Antibody mutations against a Xenophilus polyhydroxyalkanoic acid system protein

A methionine flanked by glycines marks the site on this target, a polyhydroxyalkanoic acid system family protein from Xenophilus, possibly one domain of it. The binder is an antibody Fv. All structures here are modeled, so every effect on binding is a prediction, not a measurement.

Target: MSEIHIERPHNLGLPRARGVATQWMAQARERWGLQFEHEPAAAAATTSADGQEPEDRIRFGGMGAEGTVQVGATRFVVHLSLGGLMAALAPTVEEKMTRKLDALLVQEAAAGG

Starting antibody: VH: QVQLQQSGAELVRPGTSVKISCKASGYEFDFYVTGWVKQRPGHGLEWIGDILMILGLTNYNEKFKGKATLTADTSSSTAYMQLSSLTSEDSAVYFCATYNLSSMYWGQGTTLTVSS VL: DIQMTQSSSSFSVSLGDRTTITCKASEDVGLVLAWFQQKPGNAPRLLISGASFLQTGVPSRFSGSGSGKDYTLSITSLQTEDVATYYCQQTKASLFTFGGGTKLEIK

Predicted starting complex, target first:
């Protein structure tokens, strides 16, 4: 398995970060067919890395891939494991996922002013 | 709509080789892998191996090393499997299947009959 | 290699019944488990990927569950078109492997 870890800090706060996550996942679903399952809000609240603020945790799985998305008030984290021949694409997948996330974060920051 | 079209049925003699093709159309994803599956009557499904189309990287089930050779022509979106030194044990339906991160699409199958 | 075991090779079931099919992996396959339906003369059809993610066009009476090494495919209210052989497949390891299949038959 090849591991991909993408972490991006931001200053959007949780509601606007959720908007970015929704757009990112919609493009991932449309482009790659990824399917996502939200964890219950109580579980997400207990997993905050910064101790005090809740983060959403979203799981996904597929053909030769599994991972998570964490959406926080100040960070966005994607963790993805690729197996089989898909592992050879890990650098390309990481680049495309990162570029899309960065573009959405920049776009949302500009809209918020 | 993703569609996989395989080459037609083959009737061949033992000791010969055969090359089965699998042409993909309707794909909108950037990347996909083409796998090959063997199914004999009354048997389950066996994964033979796969090929990452854009890089030509292959992975083989050890059972099929020396038997199967996988190649790809990315310009025509066509994958190939050559089976060599054919015996009656190679008589089966062979499927191609393409997969990406989330889904798998299958060809219609190619029946190979090896008889003397 | 990861071996996939479907303990039942066949079931005889009545229309309208709830049926479950089990699949056991020799190693932890996490969320990298798929279920396929195959009818005689046809290619397999992907029903579920990621252990529980129902594919587009698959009736909602199908569902998948499980994690680690133990997985189930459930069919509620069995219909005549559900008569088929069902296979699990792991796609976590570099060599994909299938279970032996479970054939559903109508009583």
């Amino acid at each position: 398995m090849s591991e991909i870890h993408i972490e991006r800090p931001h200053n959007l706060g949780l509601p606007r970060a959720r908007g970015v996550a929704t757009q990112w996942m919609a493009q991932a679903r449309e482009r790659w067919g990824l399917q996502f399952e939200h964890e219950p809000a109580a579980a997400a609240a207990t997993t905050s890395a910064d101790g005090q603020e809740p983060e959403d945790r979203i799981r996904f799985g597929g053909m030769g891939a599994e991972g998570t998305v964490q959406v926080g008030a100040t960070r966005f984290v994607v963790h993805l494991s690729l197996g089989g021949l898909m592992a050879a694409l890990a650098p390309t997948v990481e680049e495309k996922m990162t570029r899309k996330l960065d573009a959405l974060l920049v776009q949302e920051a500009a809209a918020g002013g | 709509q993703v569609q996989l079209q395989q080459s037609g049925a083959e009737l061949v003699r033992p000791g010969t080789s055969v090359k089965i093709s699998c042409k993909a159309s309707g794909y909108e994803f950037d990347f996909y892998v083409t796998g090959w599956v063997k199914q004999r009557p009354g048997h389950g499904l066996e994964w033979i191996g796969d090929i990452l189309m854009i890089l030509g990287l292959t992975n083989y089930n050890e059972k099929f090393k020396g038997k199967a050779t996988l190649t790809a022509d990315t310009s025509s979106s066509t994958a190939y499997m050559q089976l060599s030194s054919l015996t009656s044990e190679d008589s089966a339906v062979y499927f191609c299947a393409t997969y990406n991160l989330s889904s798998m699409y299958w060809g219609q199958g190619t029946t190979l009959t090896v008889s003397s | 290699d990861i071996q996939m075991t479907q303990s039942s090779s066949s079931f005889s079931v009545s229309l309208g019944d709830r049926t479950t099919i089990t699949c056991k992996a020799s190693e932890d396959v996490g969320l990298v488990l798929a279920w396929f339906q195959q009818k005689p003369g046809n290619a397999p059809r992907l029903l579920i990927s990621g252990a529980s993610f129902l594919q587009t066009g698959v009736p909602s009476r199908f569902s998948g569950s499980g994690s680690g090494k133990d997985y189930t495919l459930s069919i509620t209210s069995l219909q005549t078109e559900d008569v088929a052989t069902y296979y699990c497949q792991q796609t976590k390891a570099s060599l994909f492997t299938f279970g032996g299949g479970t054939k559903l038959e109508i009583k």

Numbering is sequential along each chain. Antibody residues are labelled heavy or light, and the rest belong to the target. Each variant is built on and compared with the reference, the best design so far, initially the starting antibody.

1. What follows from heavy Phe31Leu and Met104Phe with light Leu54Thr and Lys92Asn? Prediction: affinity is essentially unchanged, and the reference stays. Heavy Leu31 only grazes Leu89, where phenylalanine packs, and light Asn92 loosens the contact with Met1. Heavy Phe104 still lies against Met63, and light Thr54 keeps the backbone hydrogen bond to Gln35, which needs no particular side chain.

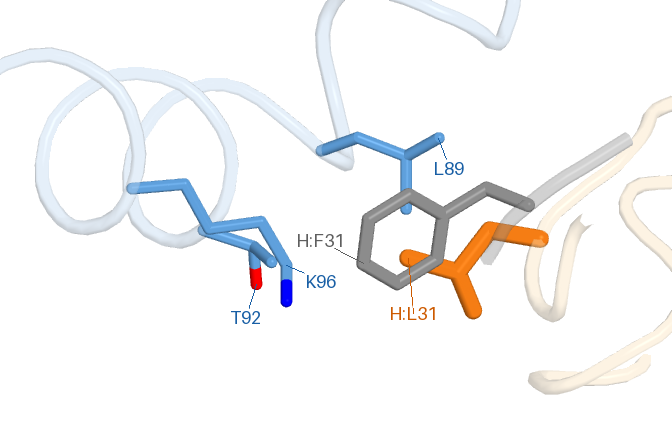
Heavy Phe31Leu near Leu89, Thr92 and Lys96, with the old side chain gray, the new one orange and target residues blue. Each close-up shows one of several predicted models, with close polar atoms joined by dashes; a bond that most other predictions lack is treated as absent in the text.

2. How does the antibody respond to light Leu31Tyr and Thr91Asn? Prediction: affinity rises, making this variant the reference. In CDR-L1, light Tyr31 keeps leucine's packing on Arg59 and backbone bond to Glu66. In CDR-L3, light Asn91 retains Met63 and trades one of two hydrogen bonds to Gly64 for packing against it. Nearby, light Gly50 and Phe53 gain contacts with Arg59. A closer overall fit may explain the rise, but neither mutation is tested alone.

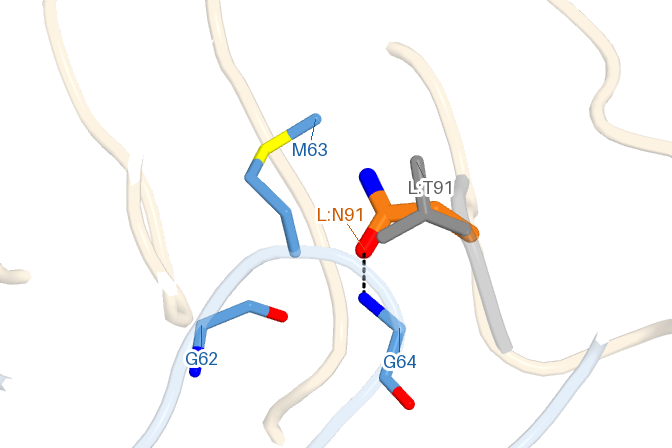
Light Thr91Asn beside Gly62, Met63 and Gly64.

3. What about heavy Ser103Val with light Tyr31Pro, Phe53Met and Asn91Gly? Prediction: affinity falls. Light Pro31, lacking a backbone NH, loses the Glu66 bond as well as the Arg59 packing. Light Gly91 has no side chain to rest on Met63 or bond to Gly64. These losses are plausible causes, since light Met53 reaches the same strand residues as phenylalanine and heavy position 103 remains peripheral.

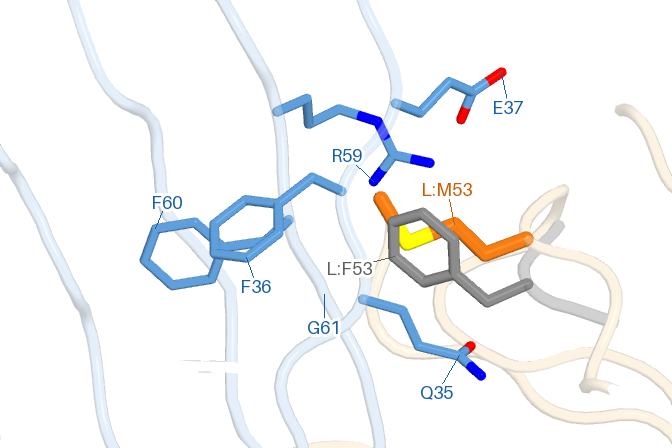
Light Phe53Met against Gln35, Phe36, Glu37, Arg59, Phe60 and Gly61.

4. Where do heavy Leu101Ile and Ser103Tyr with light Gly50Lys and Phe53Val lead? Prediction: affinity falls sharply. In CDR-L2, light Val53 loses all of phenylalanine's steady packing on the strands, while light Lys50 brings a positive charge close to the positive Arg59. Heavy Ile101 exchanges Trp32 for Ala65. New hydrogen bonds from light Lys50 to Phe60 and heavy Tyr103 to Gly33 apparently cannot compensate.

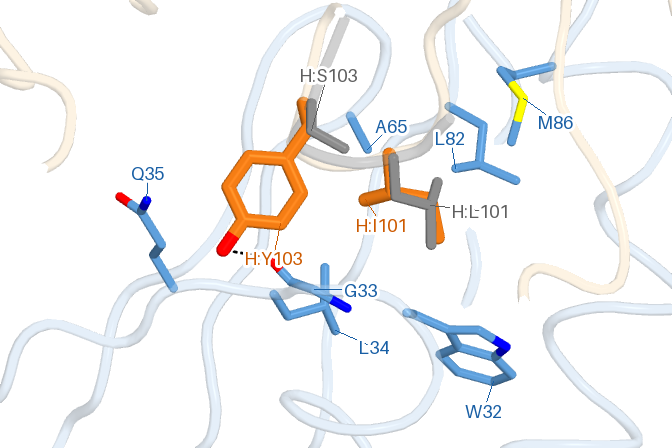
Heavy Leu101Ile and Ser103Tyr, with Trp32, Gly33, Leu34, Ala65 and Met86 among the target residues.

5. What do heavy Ile51Met and Asn59Met do in CDR-H2? Prediction: affinity holds level, so neither is kept. Heavy position 51 skims Leu85 before and after, and heavy Met59 packs on it as asparagine does. The more hydrophobic side chain finds no additional partner.

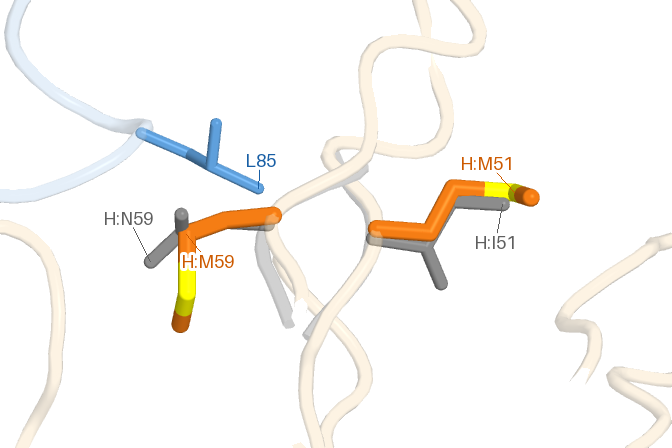
Heavy Asn59Met and Ile51Met beside Leu85.

6. How do heavy Leu57Pro and Ser102Asn fare? Prediction: affinity stays about the same, as does the reference. Heavy position 57 makes only glancing contact with Leu85 either way. Heavy Asn102 reproduces serine's packing and hydrogen bond at Gly33, so one small polar residue seems to stand in for another.

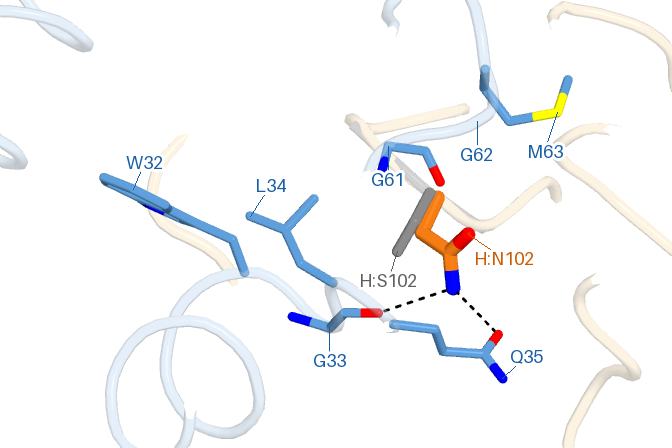
Heavy Ser102Asn near Trp32, Gly33, Leu34 and Met63.

7. What happens with light Phe53Asn and Asn91Tyr? Prediction: affinity falls steeply. Small, polar light Asn53 merely brushes Gln35 and Gly61, where the ring covers a broad patch of strand. Light Tyr91 keeps Met63 but loses Gly64, and the backbone bond between heavy Leu101 and Met63 disappears. Both lost strand packing and a disturbed methionine loop may contribute.

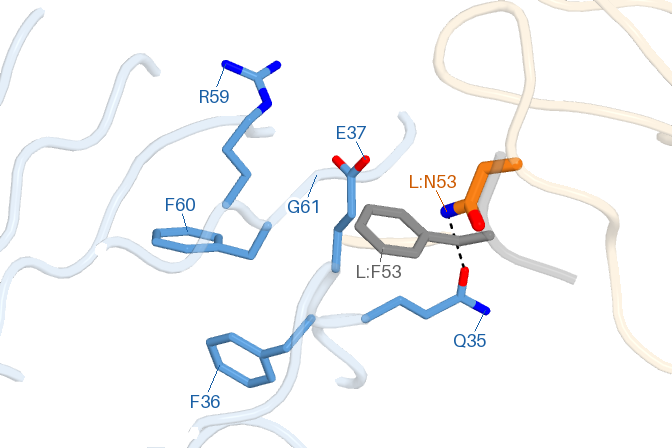
Light Phe53Asn facing Gln35, Phe36, Glu37, Arg59, Phe60 and Gly61.

8. What is the effect of heavy Asp50Glu and Ile54Leu? Prediction: affinity shows no clear change, and both are set aside. The longer heavy Glu50 keeps its packing on Leu85 and adds a hydrogen bond to that residue's backbone, while heavy Leu54 just reaches Leu89. Elsewhere, contacts with Leu34 and Gln35 are lost, perhaps offsetting the gains.

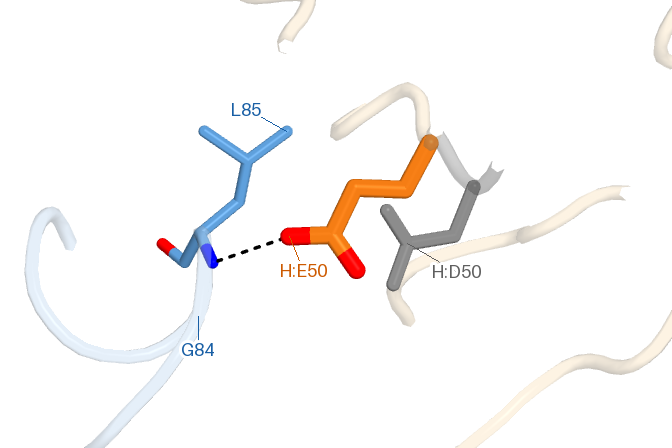
Heavy Asp50Glu beside Gly84 and Leu85.

9. What comes of heavy Leu101Phe and Ser102Ala in CDR-H3? Prediction: affinity rises, and both enter the reference. Heavy Phe101 keeps leucine's contacts with Trp32, Leu34 and Met86 and its backbone bond to Met63, while extending to Ala65 and Leu82. Heavy Ala102 still rests on Gly33 but gives up serine's hydrogen bond. Fuller packing of this hydrophobic pocket is a possible explanation, though the pair is only tested together.

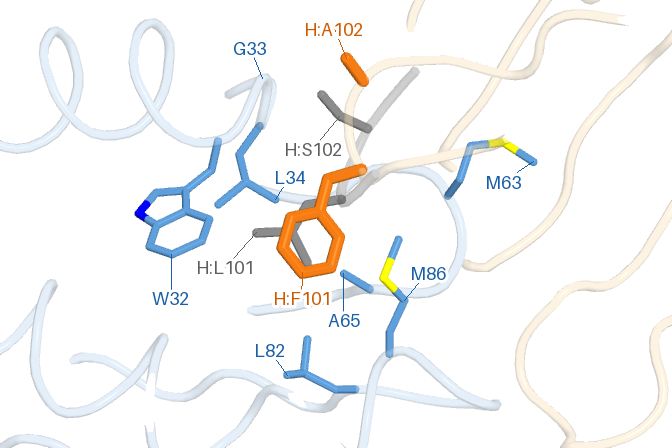
Heavy Leu101Phe and Ser102Ala among Trp32, Gly33, Leu34, Met63, Ala65, Leu82 and Met86.

10. What of heavy Asn59Tyr with light Tyr31Asp, Leu54His and Asn91Ala? Prediction: a large fall in affinity. Light Asp31 forms a salt bridge with Arg59 but surrenders tyrosine's packing and the Glu66 bond. Light Ala91 loses the hydrogen bond to Gly64 and scarcely reaches Met63. The other two positions keep their contacts, which suggests the salt bridge cannot repay the losses around light positions 31 and 91.

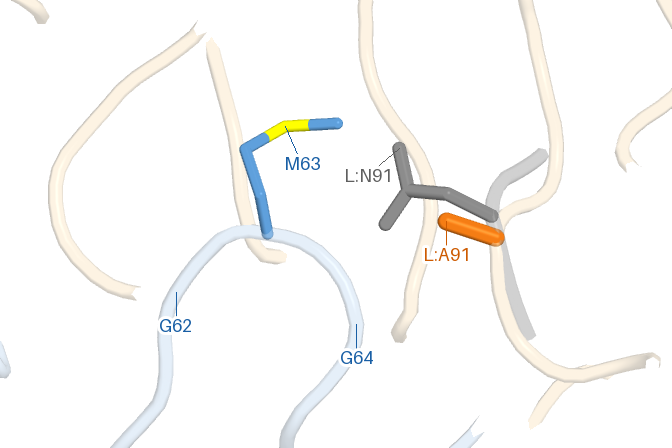
Light Asn91Ala beside Gly62, Met63 and Gly64.

11. Which way does affinity go with light Ser49Val and Phe53Met? Prediction: it falls. Light Val49, in the framework, adds Gly62 to its Met63 contact, but light Ala34 loses Met63. Light Met53 this time misses Phe36, Arg59 and Gly61. A flexible chain may cover the strands less reliably than a flat ring, though valine could share responsibility.

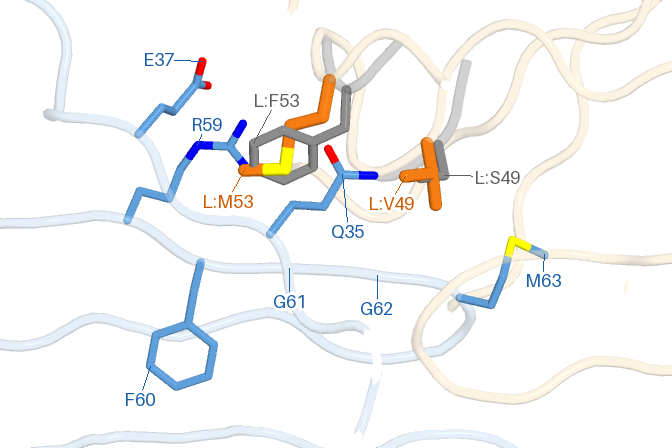
Light Phe53Met and Ser49Val near Gln35, Glu37, Phe60, Gly62 and Met63.

12. How do heavy Phe29Ile, Asn59Val and Asn100Ala combine with light Tyr31Gly? Prediction: affinity falls a long way. Heavy Ile29 only grazes Arg31 and Trp32, against which phenylalanine packs, and light Gly31 loses both the Arg59 packing and the Glu66 bond. Heavy positions 59 and 100 keep similar contacts. Removing aromatic rings on opposite sides of the interface is the likeliest cause.

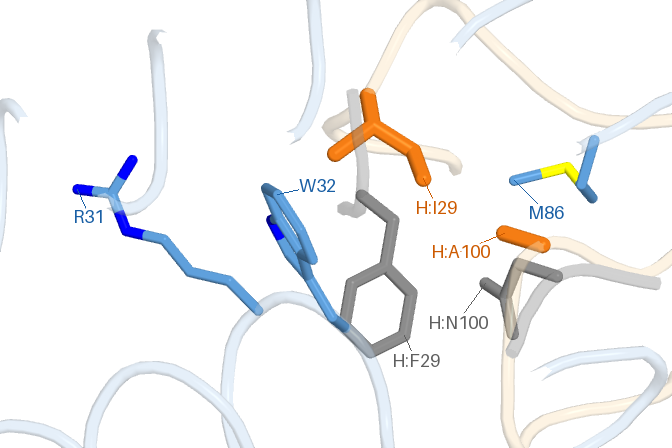
Heavy Phe29Ile and Asn100Ala near Arg31, Trp32 and Met86, with the old antibody laid onto the new pose.

13. What results from heavy Asp30Asn and light Val32Arg? Prediction: affinity falls. Heavy position 30 has no steady contact in either the reference or the variant. Light Arg32 gains a salt bridge to Glu66 and hydrogen bonds to Ser81, but loses valine's packing on Gly64, and light Lys92 leaves Met1. Stripping water from a charged group may cost more here than the new bonds return.

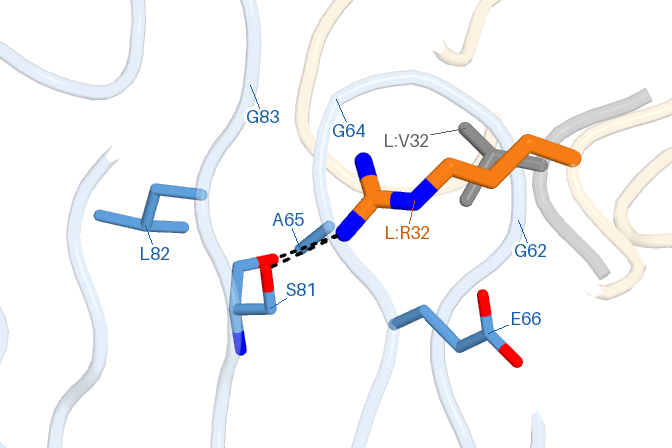
Light Val32Arg near Gly64, Glu66 and Ser81.

14. What happens with heavy Phe31Tyr and Ser103Ala plus light Val32Phe and Phe96Leu? Prediction: affinity rises, and this becomes the reference. Light Phe32 keeps valine's contacts with Gly64 and Glu66 and spreads onto Met1, Ala65, Ser81 and Leu82. Heavy Tyr31 retains Trp32 and Leu89 but loses Met86, while heavy Ala103 and light Leu96 hardly meet the target. The broader packing at light position 32 probably contributes, although no variant isolates it.

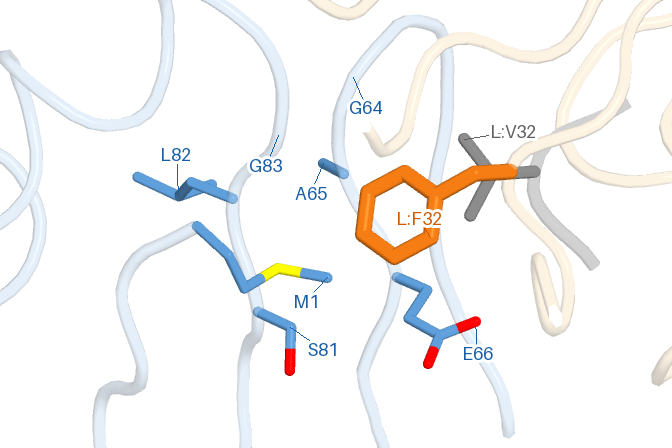
Light Val32Phe against Met1, Gly64, Ala65, Glu66, Ser81 and Leu82.

15. What do heavy Tyr31Asp and Phe101Thr bring? Prediction: affinity is about even, and the reference stands. Heavy Asp31 trades packing on Trp32 for a salt bridge to Arg31, keeping Leu89. Heavy Thr101 gives up much of the ring's packing, but retains Leu34, Ala65 and the Met63 backbone bond, and adds a hydrogen bond to the backbone of Trp32. Polar gains may balance the lost packing, so a ring is apparently not the only solution here.

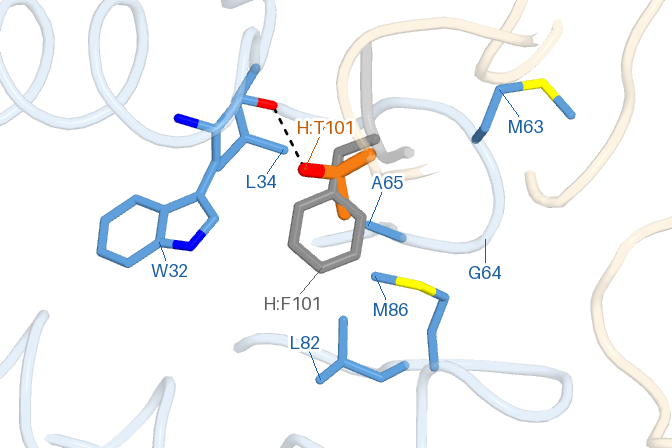
Heavy Phe101Thr among Trp32, Leu34, Met63, Ala65, Leu82 and Met86.

The best design is variant 14, with a confidently modeled interface and predicted affinity far above the start. It carries heavy Phe31Tyr, Leu101Phe, Ser102Ala and Ser103Ala, and light Leu31Tyr, Val32Phe, Thr91Asn and Phe96Leu.

Final antibody: VH: QVQLQQSGAELVRPGTSVKISCKASGYEFDYYVTGWVKQRPGHGLEWIGDILMILGLTNYNEKFKGKATLTADTSSSTAYMQLSSLTSEDSAVYFCATYNFAAMYWGQGTTLTVSS VL: DIQMTQSSSSFSVSLGDRTTITCKASEDVGYFLAWFQQKPGNAPRLLISGASFLQTGVPSRFSGSGSGKDYTLSITSLQTEDVATYYCQQNKASLLTFGGGTKLEIK

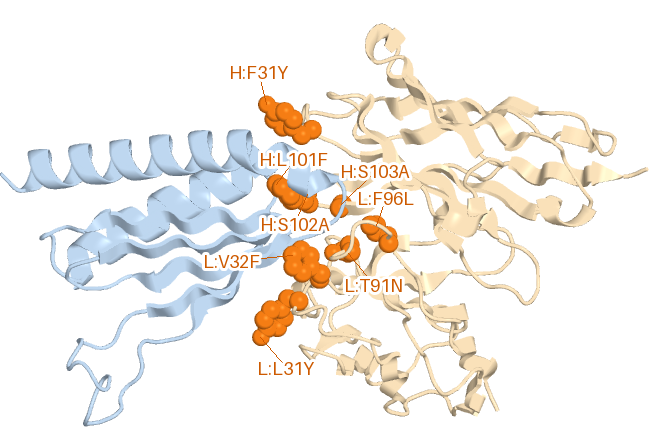
The whole final complex, with the target pale blue, the antibody pale orange and side chains that differ from the start as orange spheres.

The predictions favor enclosing Met63 between both chains while hydrogen bonding to its loop's backbone, through heavy position 101 and light Asn91. Beside that loop, heavy Phe101 fills the pocket lined by Trp32, Leu34 and Met86, though threonine is tolerated alongside heavy Asp31. Aromatic rings are favored around this center: light Phe53 on the strands, light Tyr31 at Arg59, light Phe32 between Glu66 and Leu82, and heavy Phe29 at Arg31 and Trp32. CDR-H2 covers Leu85 and accepts several substitutions without predicted gain.

Most of these preferences come from combined mutations. With that caution, the predictions argue against replacing light Phe53, shrinking light Tyr31 or heavy Phe29, putting glycine, alanine or tyrosine at light position 91, placing a positive charge beside Arg59, and trading packing for salt bridges at light positions 31 and 32.